The target was acetylglutamate kinase from Lactococcus lactis: MSAEQFILLSDVRGLYGNFPDEESFIDEINLTNLEKLVKEKKITDGMIPKIEAIKYAMFEGLGQAVLLDGRVPHALLLELFTDKGQGTMINH

The starting binder was a nanobody: QVQLQESGGGLVQPGGSLRLSCAASGSTSSIIRTGWYRQAPGKQREQVATILSDGSIYYADSVKGRFTISRDNAKNTVYLQMNSLKPEDTAVYYCNAIYPVGEGQHVASWGQGTQVTVSS

Here is the predicted structure of the unmutated complex.
Amino acid sequence: MSAEQFILLSDVRGLYGNFPDEESFIDEINLTNLEKLVKEKKITDGMIPKIEAIKYAMFEGLGQAVLLDGRVPHALLLELFTDKGQGTMINH
Amino acid sequence: QVQLQESGGGLVQPGGSLRLSCAASGSTSSIIRTGWYRQAPGKQREQVATILSDGSIYYADSVKGRFTISRDNAKNTVYLQMNSLKPEDTAVYYCNAIYPVGEGQHVASWGQGTQVTVSS
Repeated sequence: MSAEQFILLSDVRGLYGNFPDEESFIDEINLTNLEKLVKEKKITDGMIPKIEAIKYAMFEGLGQAVLLDGRVPHALLLELFTDKGQGTMINH
Repeated sequence: QVQLQESGGGLVQPGGSLRLSCAASGSTSSIIRTGWYRQAPGKQREQVATILSDGSIYYADSVKGRFTISRDNAKNTVYLQMNSLKPEDTAVYYCNAIYPVGEGQHVASWGQGTQVTVSS
């Protein structure tokens, strides 16, 4: 449990397979599948820099990343790091 | 960097009380959130209680009215007072702390965990 996680606040709920279709919201994804979405141009241009920051942090050794909606009041009070957590969780 | 150490776990009878401590060291003034989580054997990890630097507090429904999270800034320690303990509270309890590392970017660090066992 001593592994660190990276948290990135955004202006959207998290990642989508087909933004802004709410039925395409992604609650969990690994880095391999995230790269596929980027190659398939399924990720909006505004999200690309955040994904690059996540990849860099996980390359530097962080075990997991979470993309959260920073517009939500008390976003950092929300349930995090559980199977019922908020946002999109990115795993290796 | 922030390092965390939990303490205060143990064996207690149903109805009893324990106080867990999460002592922080390192860049502790930057911590904006400290939380307690627990994981029982064969179960998913769950969030128990969270305190933000502005004083906002969250409790899981299963512990509301029985558990109290508090902070002592002078000791860089967050406490979880657990009253009216039930066998269902048996778990390893972990604390974590969240601190900023850039604009809109944060890191969460975790302690090693402390065992709480509620058994008659």

The site joined a target strand, Glu4 to Leu9, with a largely hydrophobic helical stretch around Leu76 to Thr82. The binder's CDR3 paired with the strand through backbone hydrogen bonds from Gly104, His106 and Ala108, while CDR1, CDR2 and nearby framework residues met the helix.

All structures and binding effects here were computed, and no binder was made or tested. Numbering is sequential along each chain. Mutations are always in the binder, and each variant was built from and compared with the reference, the best design up to that point.

The variant with Arg33→Tyr, Leu52→His, Ser56→Ile and Tyr99→Phe roughly matched the starting design in predicted binding and was set aside. Tyr33 exchanged arginine's hydrogen bonds to the target backbone for contact with Leu77, while His52 lost its hold on that leucine. Phe99, lacking a hydroxyl, could not hydrogen-bond to target Glu4, and position 56 remained out of contact.

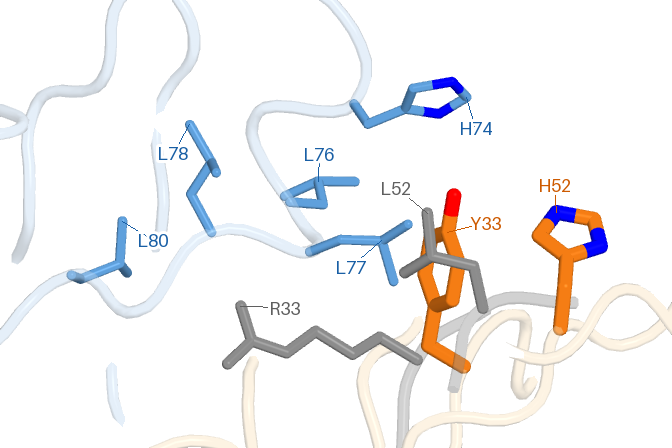
Arg33→Tyr and Leu52→His near target Leu76, Leu77 and Leu78, with old side chains gray, new ones orange and target residues blue. Dashes in these pictures mark polar contacts in a single prediction; the text goes by what most predictions agree on, which may be fewer bonds.

With Arg33→Ile and Leu52→Glu, the complex was predicted to form more readily, and this variant became the reference. Ile33 gave up the backbone hydrogen bonds but lay against target Leu76 and Leu77, and Glu52 kept the contact with Leu77. Binder Ile98 moved from target Ile7 to Leu76. A branched hydrocarbon plausibly suited this leucine-rich patch, although neither mutation was tried alone.

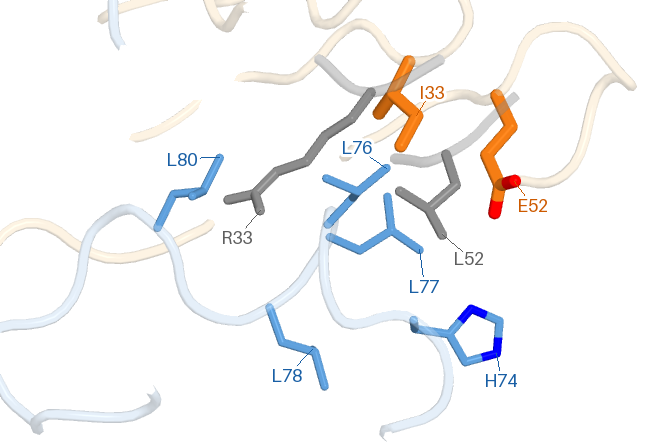
Arg33→Ile and Leu52→Glu beside target Leu76, Leu77 and Leu78.

The sequence containing His106→Trp and Val107→Gln was predicted to bind far more loosely. His106 had paired with the backbone of target Ile7 and touched Leu76, while Val107 had rested against Glu4 and Leu62. The variant could not be placed reliably, so crowding by the large indole and loss of a strand-favoring valine were only possible explanations.

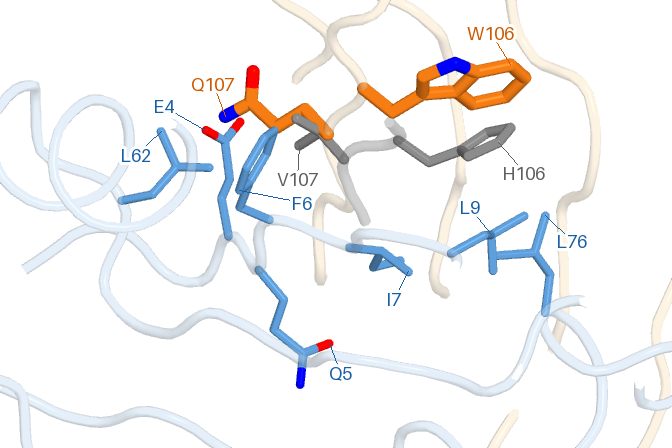
His106→Trp and Val107→Gln, overlaid on the reference pose, near target Glu4, Ile7, Leu62 and Leu76.

According to the structural model, Gln105→Phe with Val107→Ala greatly decreased binding. Gln105 had lain against target Phe6, on the same face of the paired strands as Val107. No trustworthy pose emerged to show whether the added ring or the trimmed valine mattered more.

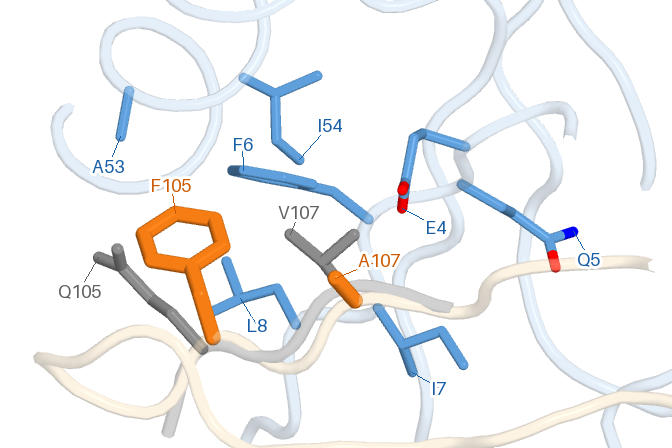
Gln105→Phe and Val107→Ala near target Glu4, Phe6 and Leu8.

Predicted affinity following Ile98→Thr and Val107→Phe turned out lower. The smaller, more polar Thr98 left target Leu76 and only grazed Ile7 and Leu78. Phe107 kept Leu62 and traded Glu4 for Phe6, but the new aromatic contact did not make the pair favorable.

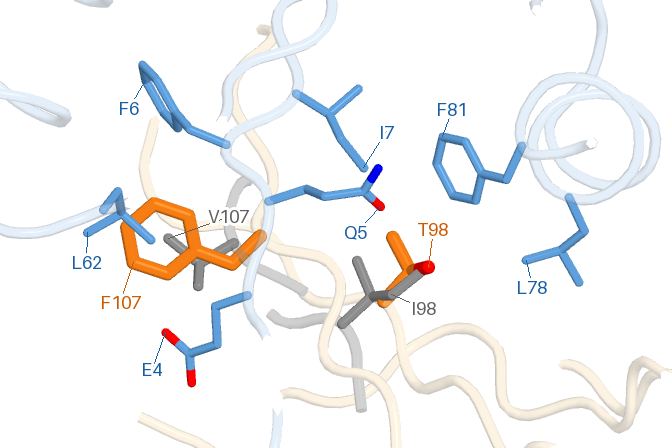
Val107→Phe and Ile98→Thr near target Phe6, Ile7, Leu62 and Leu78.

The variant combining Ile98→Leu, Tyr99→Trp, Val101→Ser and Ala108→Pro fell far short of the reference in predicted binding, and its placement was uncertain. In the reference, Ile98 had touched target Leu76, Val101 had touched Phe6, and Ala108 had paired with the Gln5 backbone. Proline has no amide hydrogen to donate and fits strands poorly, making it a likely, though unproven, contributor.

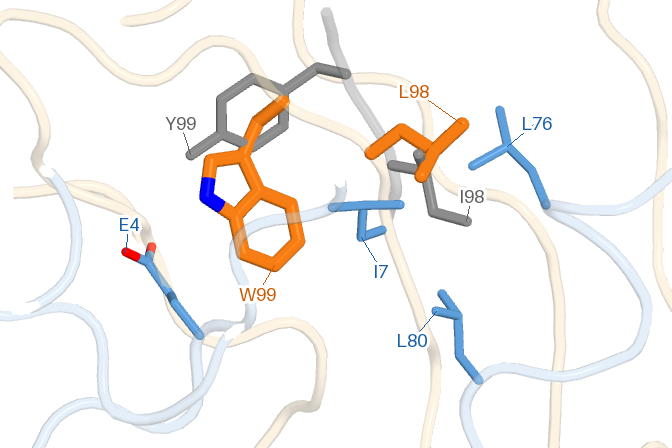
Ile98→Leu and Tyr99→Trp, overlaid on the reference pose, near target Glu4, Ile7 and Leu76.

With Tyr99→His and Ala108→His, the complex was expected to form much less readily. His99 lost tyrosine's faint contact with target Glu4. His108 kept the backbone pairing, added a hydrogen bond to Gln5 and reached Ile7 and Leu80, but binder Trp110 lost its own bond to Gln5. A larger residue at 108 may have disturbed its neighbor.

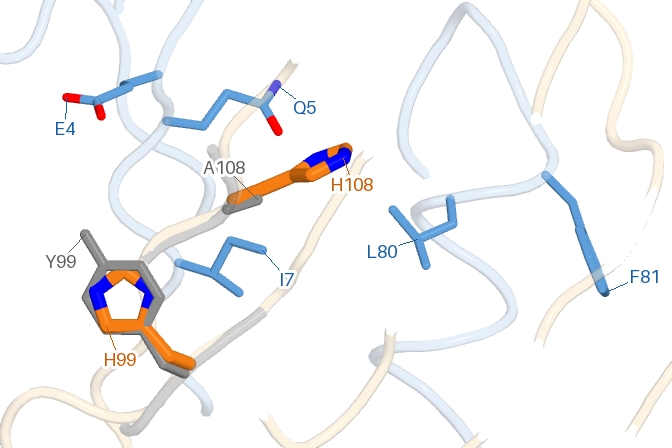
Ala108→His and Tyr99→His near target Glu4, Gln5, Ile7 and Leu80.

The sequence containing Ile33→Arg, Glu52→Leu, Tyr58→Asn and His106→Leu bound about as tightly in the model, so the reference stayed. Arg33 again bonded to the backbone of target Leu76, Leu52 spread across His74, Leu76 and Leu77, and Asn58 still touched Leu77. Leu106 preserved the pairing with Ile7 and added Leu9. Because the first two mutations undid the earlier gain, the other two together presumably compensated.

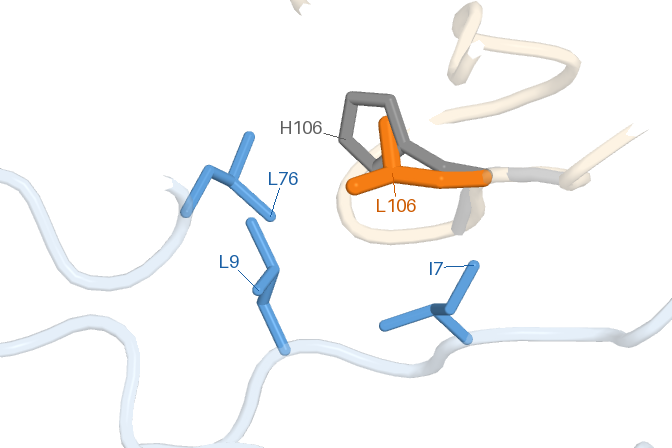
His106→Leu beside target Ile7, Leu9 and Leu76.

According to the model, Asn96→Gln with Tyr99→Arg left binding essentially unaffected, and neither was kept. Position 96 went from brushing target Phe81 to brushing Gln5 and Leu80. Arg99 formed a salt bridge with Glu4, but exposed charge pairs often repay little more than the cost of shedding their water.

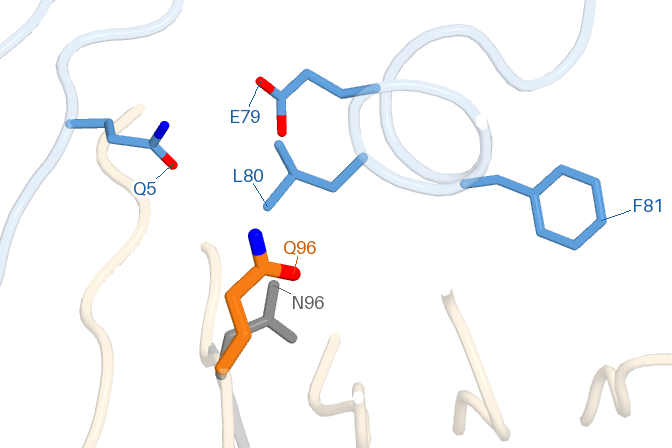
Asn96→Gln near target Gln5, Leu80 and Phe81.

Computed affinity following Ile33→Leu, Ile98→Thr, Gly104→Gln and Ser109→Ala came out lower. Leu33 kept target Leu77 but lost Leu76, which Thr98 still touched. Gln104 retained its backbone bond to Leu9 and added side-chain contact there. Ala109 lacked the hydroxyl that had bonded to Glu4, so the losses at 33 and 109 were both plausible causes.

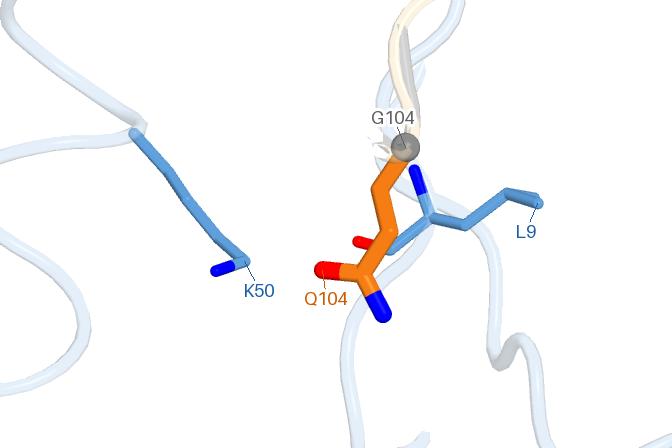
Gly104→Gln near target Leu9 and Lys50.

The Tyr58→Arg and Tyr99→Phe variant paralleled the reference in predicted binding and was not adopted. Arg58 only skimmed target His74 and Leu77, where tyrosine had rested on Leu77, and Phe99 lost the marginal contact with Glu4. Neither tyrosine appeared essential.

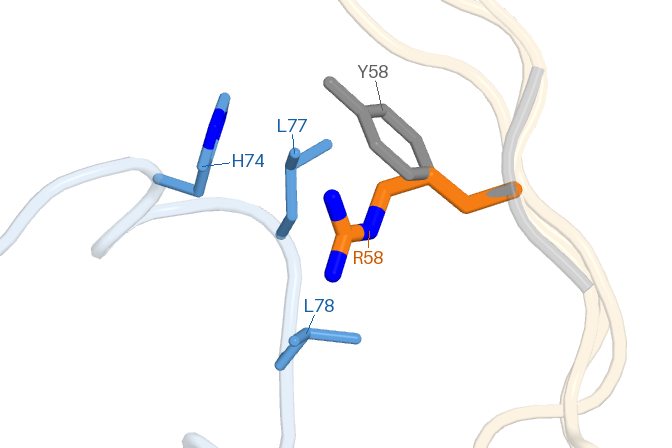
Tyr58→Arg near target His74, Leu77 and Leu78.

With Thr50→Met, Tyr58→Asn, Pro100→Arg and His106→Leu, the complex was predicted to form more readily, and all four entered the reference. Met50 and Asn58 met target Leu78 where their predecessors had met Leu77, and positions 33, 98 and 106 all left Leu76, suggesting a rearrangement against the helix. Flexible, nonpolar methionine could suit such a surface. Leu106 stayed paired with Ile7, while position 100 still had no lasting contact. The gain could not be assigned to one mutation.

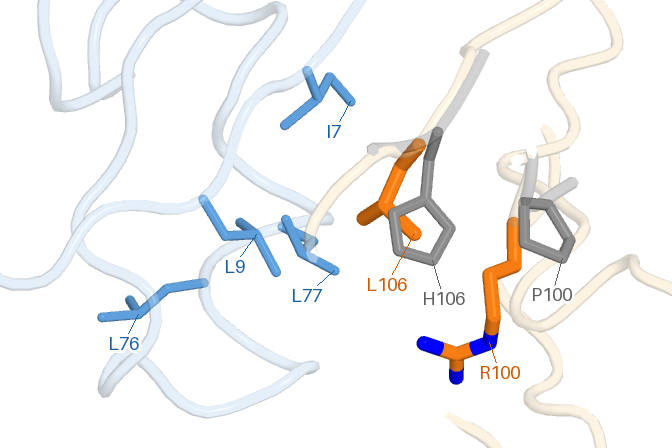
His106→Leu and Pro100→Arg near target Ile7, Leu9, Leu76 and Leu77.

The sequence containing Ser56→Gly and Asn96→Val was predicted to bind more tightly and became the reference. Asn96 had scarcely reached target Phe81, whereas Val96 settled against Leu78. Binder Tyr37 also gained Leu78 and a hydrogen bond to the Glu79 backbone, and Met50 reached Ala75. Valine probably extended a nonpolar cradle around Leu78, though Gly56, still away from the target, could have helped indirectly.

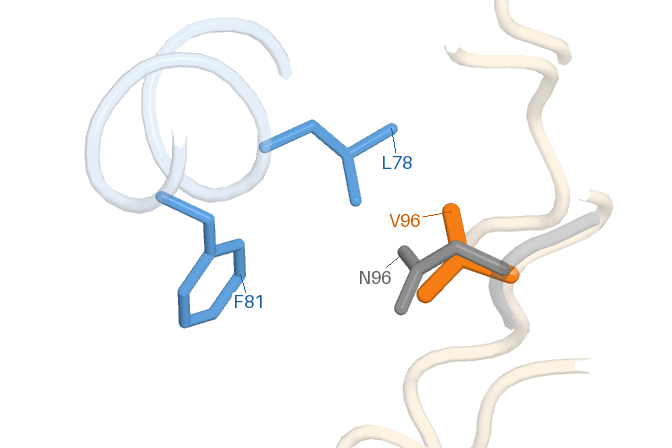
Asn96→Val near target Leu78 and Phe81.

According to the model, Gln105→Tyr with Ser109→Tyr sharply decreased binding. Tyr105 kept target Phe6 and Leu8 and added Ala53, while Tyr109 touched Glu4 without serine's hydrogen bond. Binder Tyr37 gained Phe81 but lost its bond to Glu79. The added ring contacts apparently did not offset the lost polar ones.

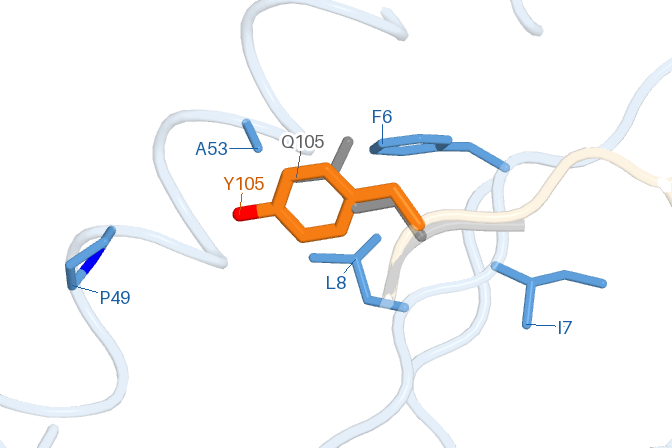
Gln105→Tyr beside target Phe6, Leu8 and Ala53.

Predicted affinity following Tyr99→Arg, Gly104→Lys, Val107→Ala and Ala108→Leu was far lower. Arg99 formed a salt bridge with target Glu4, Lys104 leaned on Leu9, Ala107 traded Glu4 for Phe6, and Leu108 added Ile7. However, binder Trp110 lost its backbone bond to Ala3, Tyr37 its bond to Glu79, and Gln105 its contact with Leu8. Local gains seemed to come at the expense of the surrounding fit.

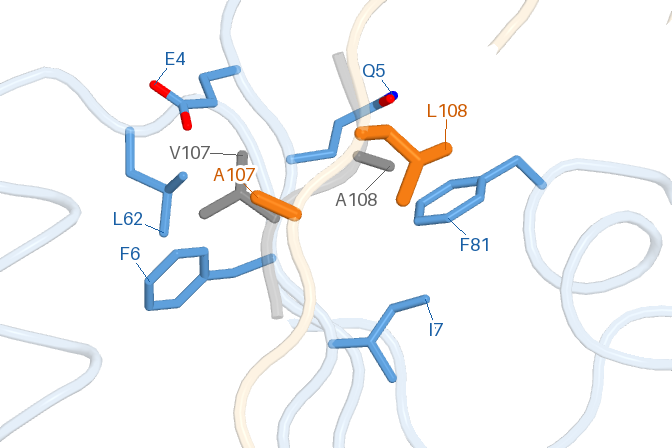
Ala108→Leu and Val107→Ala near target Glu4, Phe6, Ile7 and Phe81.

The Leu106→Ile and Ser109→Gly variant substantially underperformed the reference in predicted binding. Ile106 kept target Ile7 and Leu9 and added Leu76, but Gly109 lost the hydrogen bond to Glu4. The pose shifted, separating binder Ile33 from His74 and Leu78 and breaking Tyr37's bond to the Leu78 backbone. Either the altered branching or the more flexible glycine could have unsettled it.

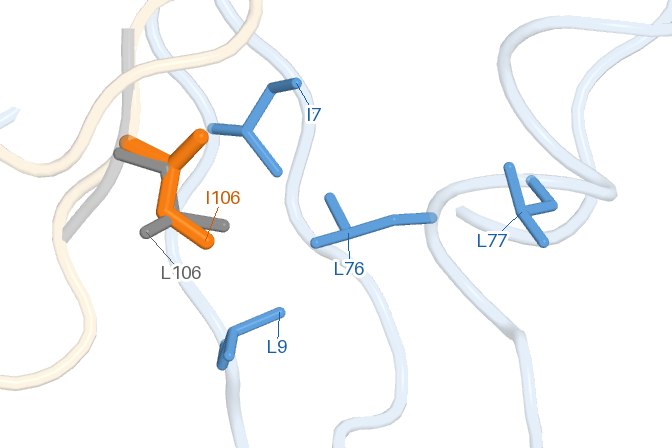
Leu106→Ile near target Ile7, Leu9 and Leu76.

With Glu52→Tyr and Tyr99→Phe, the complex was expected to form much less readily. Glu52 had rested against target His74. Tyr52 touched both His74 and Ala75 and bonded to their backbones, while binder Met50 lost Ala75. Phe99 hardly reached Glu4 and had been tolerated in other variants, pointing toward Tyr52, but the contacts did not explain so large a drop.

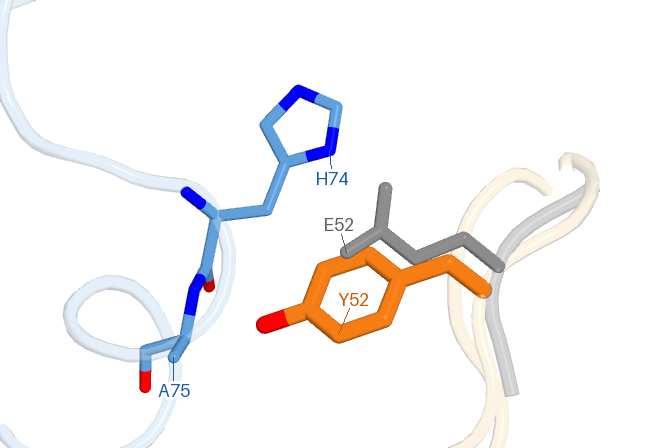
Glu52→Tyr beside target His74 and Ala75.

The best design carried Arg33→Ile, Thr50→Met, Leu52→Glu, Ser56→Gly, Tyr58→Asn, Asn96→Val, Pro100→Arg and His106→Leu. It had a confidently modelled interface and was predicted to bind far better than the start: QVQLQESGGGLVQPGGSLRLSCAASGSTSSIIITGWYRQAPGKQREQVAMIESDGGINYADSVKGRFTISRDNAKNTVYLQMNSLKPEDTAVYYCVAIYRVGEGQLVASWGQGTQVTVSS

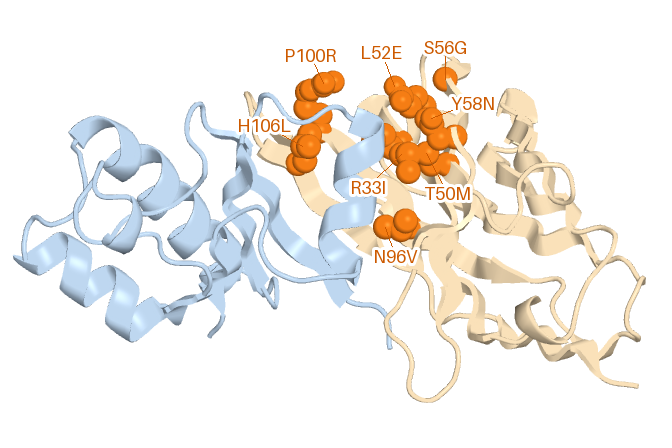
The final complex, with the target pale blue, the binder pale orange and side chains differing from the start as orange spheres.

Against the target helix, the predictions favored nonpolar binder side chains around Leu78: Ile33, Met50, Val96 and Ile98, with Tyr37 bonding to the backbone of Leu78 and Glu79. Beside target His74, they favored glutamate over tyrosine at binder position 52. Positions 58 and 99 tolerated several substitutions, and a salt bridge to target Glu4 brought no evident benefit.

Along the target strand, they favored intact backbone pairing from binder Gly104, Leu106, Ala108 and Trp110, with leucine at 106 covering target Ile7 and Leu9. They also favored keeping Gln105, Val107, a small residue at 108 and the Ser109 hydroxyl that bonded to target Glu4. Every variant altering 104, 105, 107, 108 or 109 fared worse, though none of those mutations was tried alone. The changes to avoid were those adding bulk or proline at these positions, or buying a new contact at the cost of an established hydrogen bond from Tyr37, Ser109 or Trp110.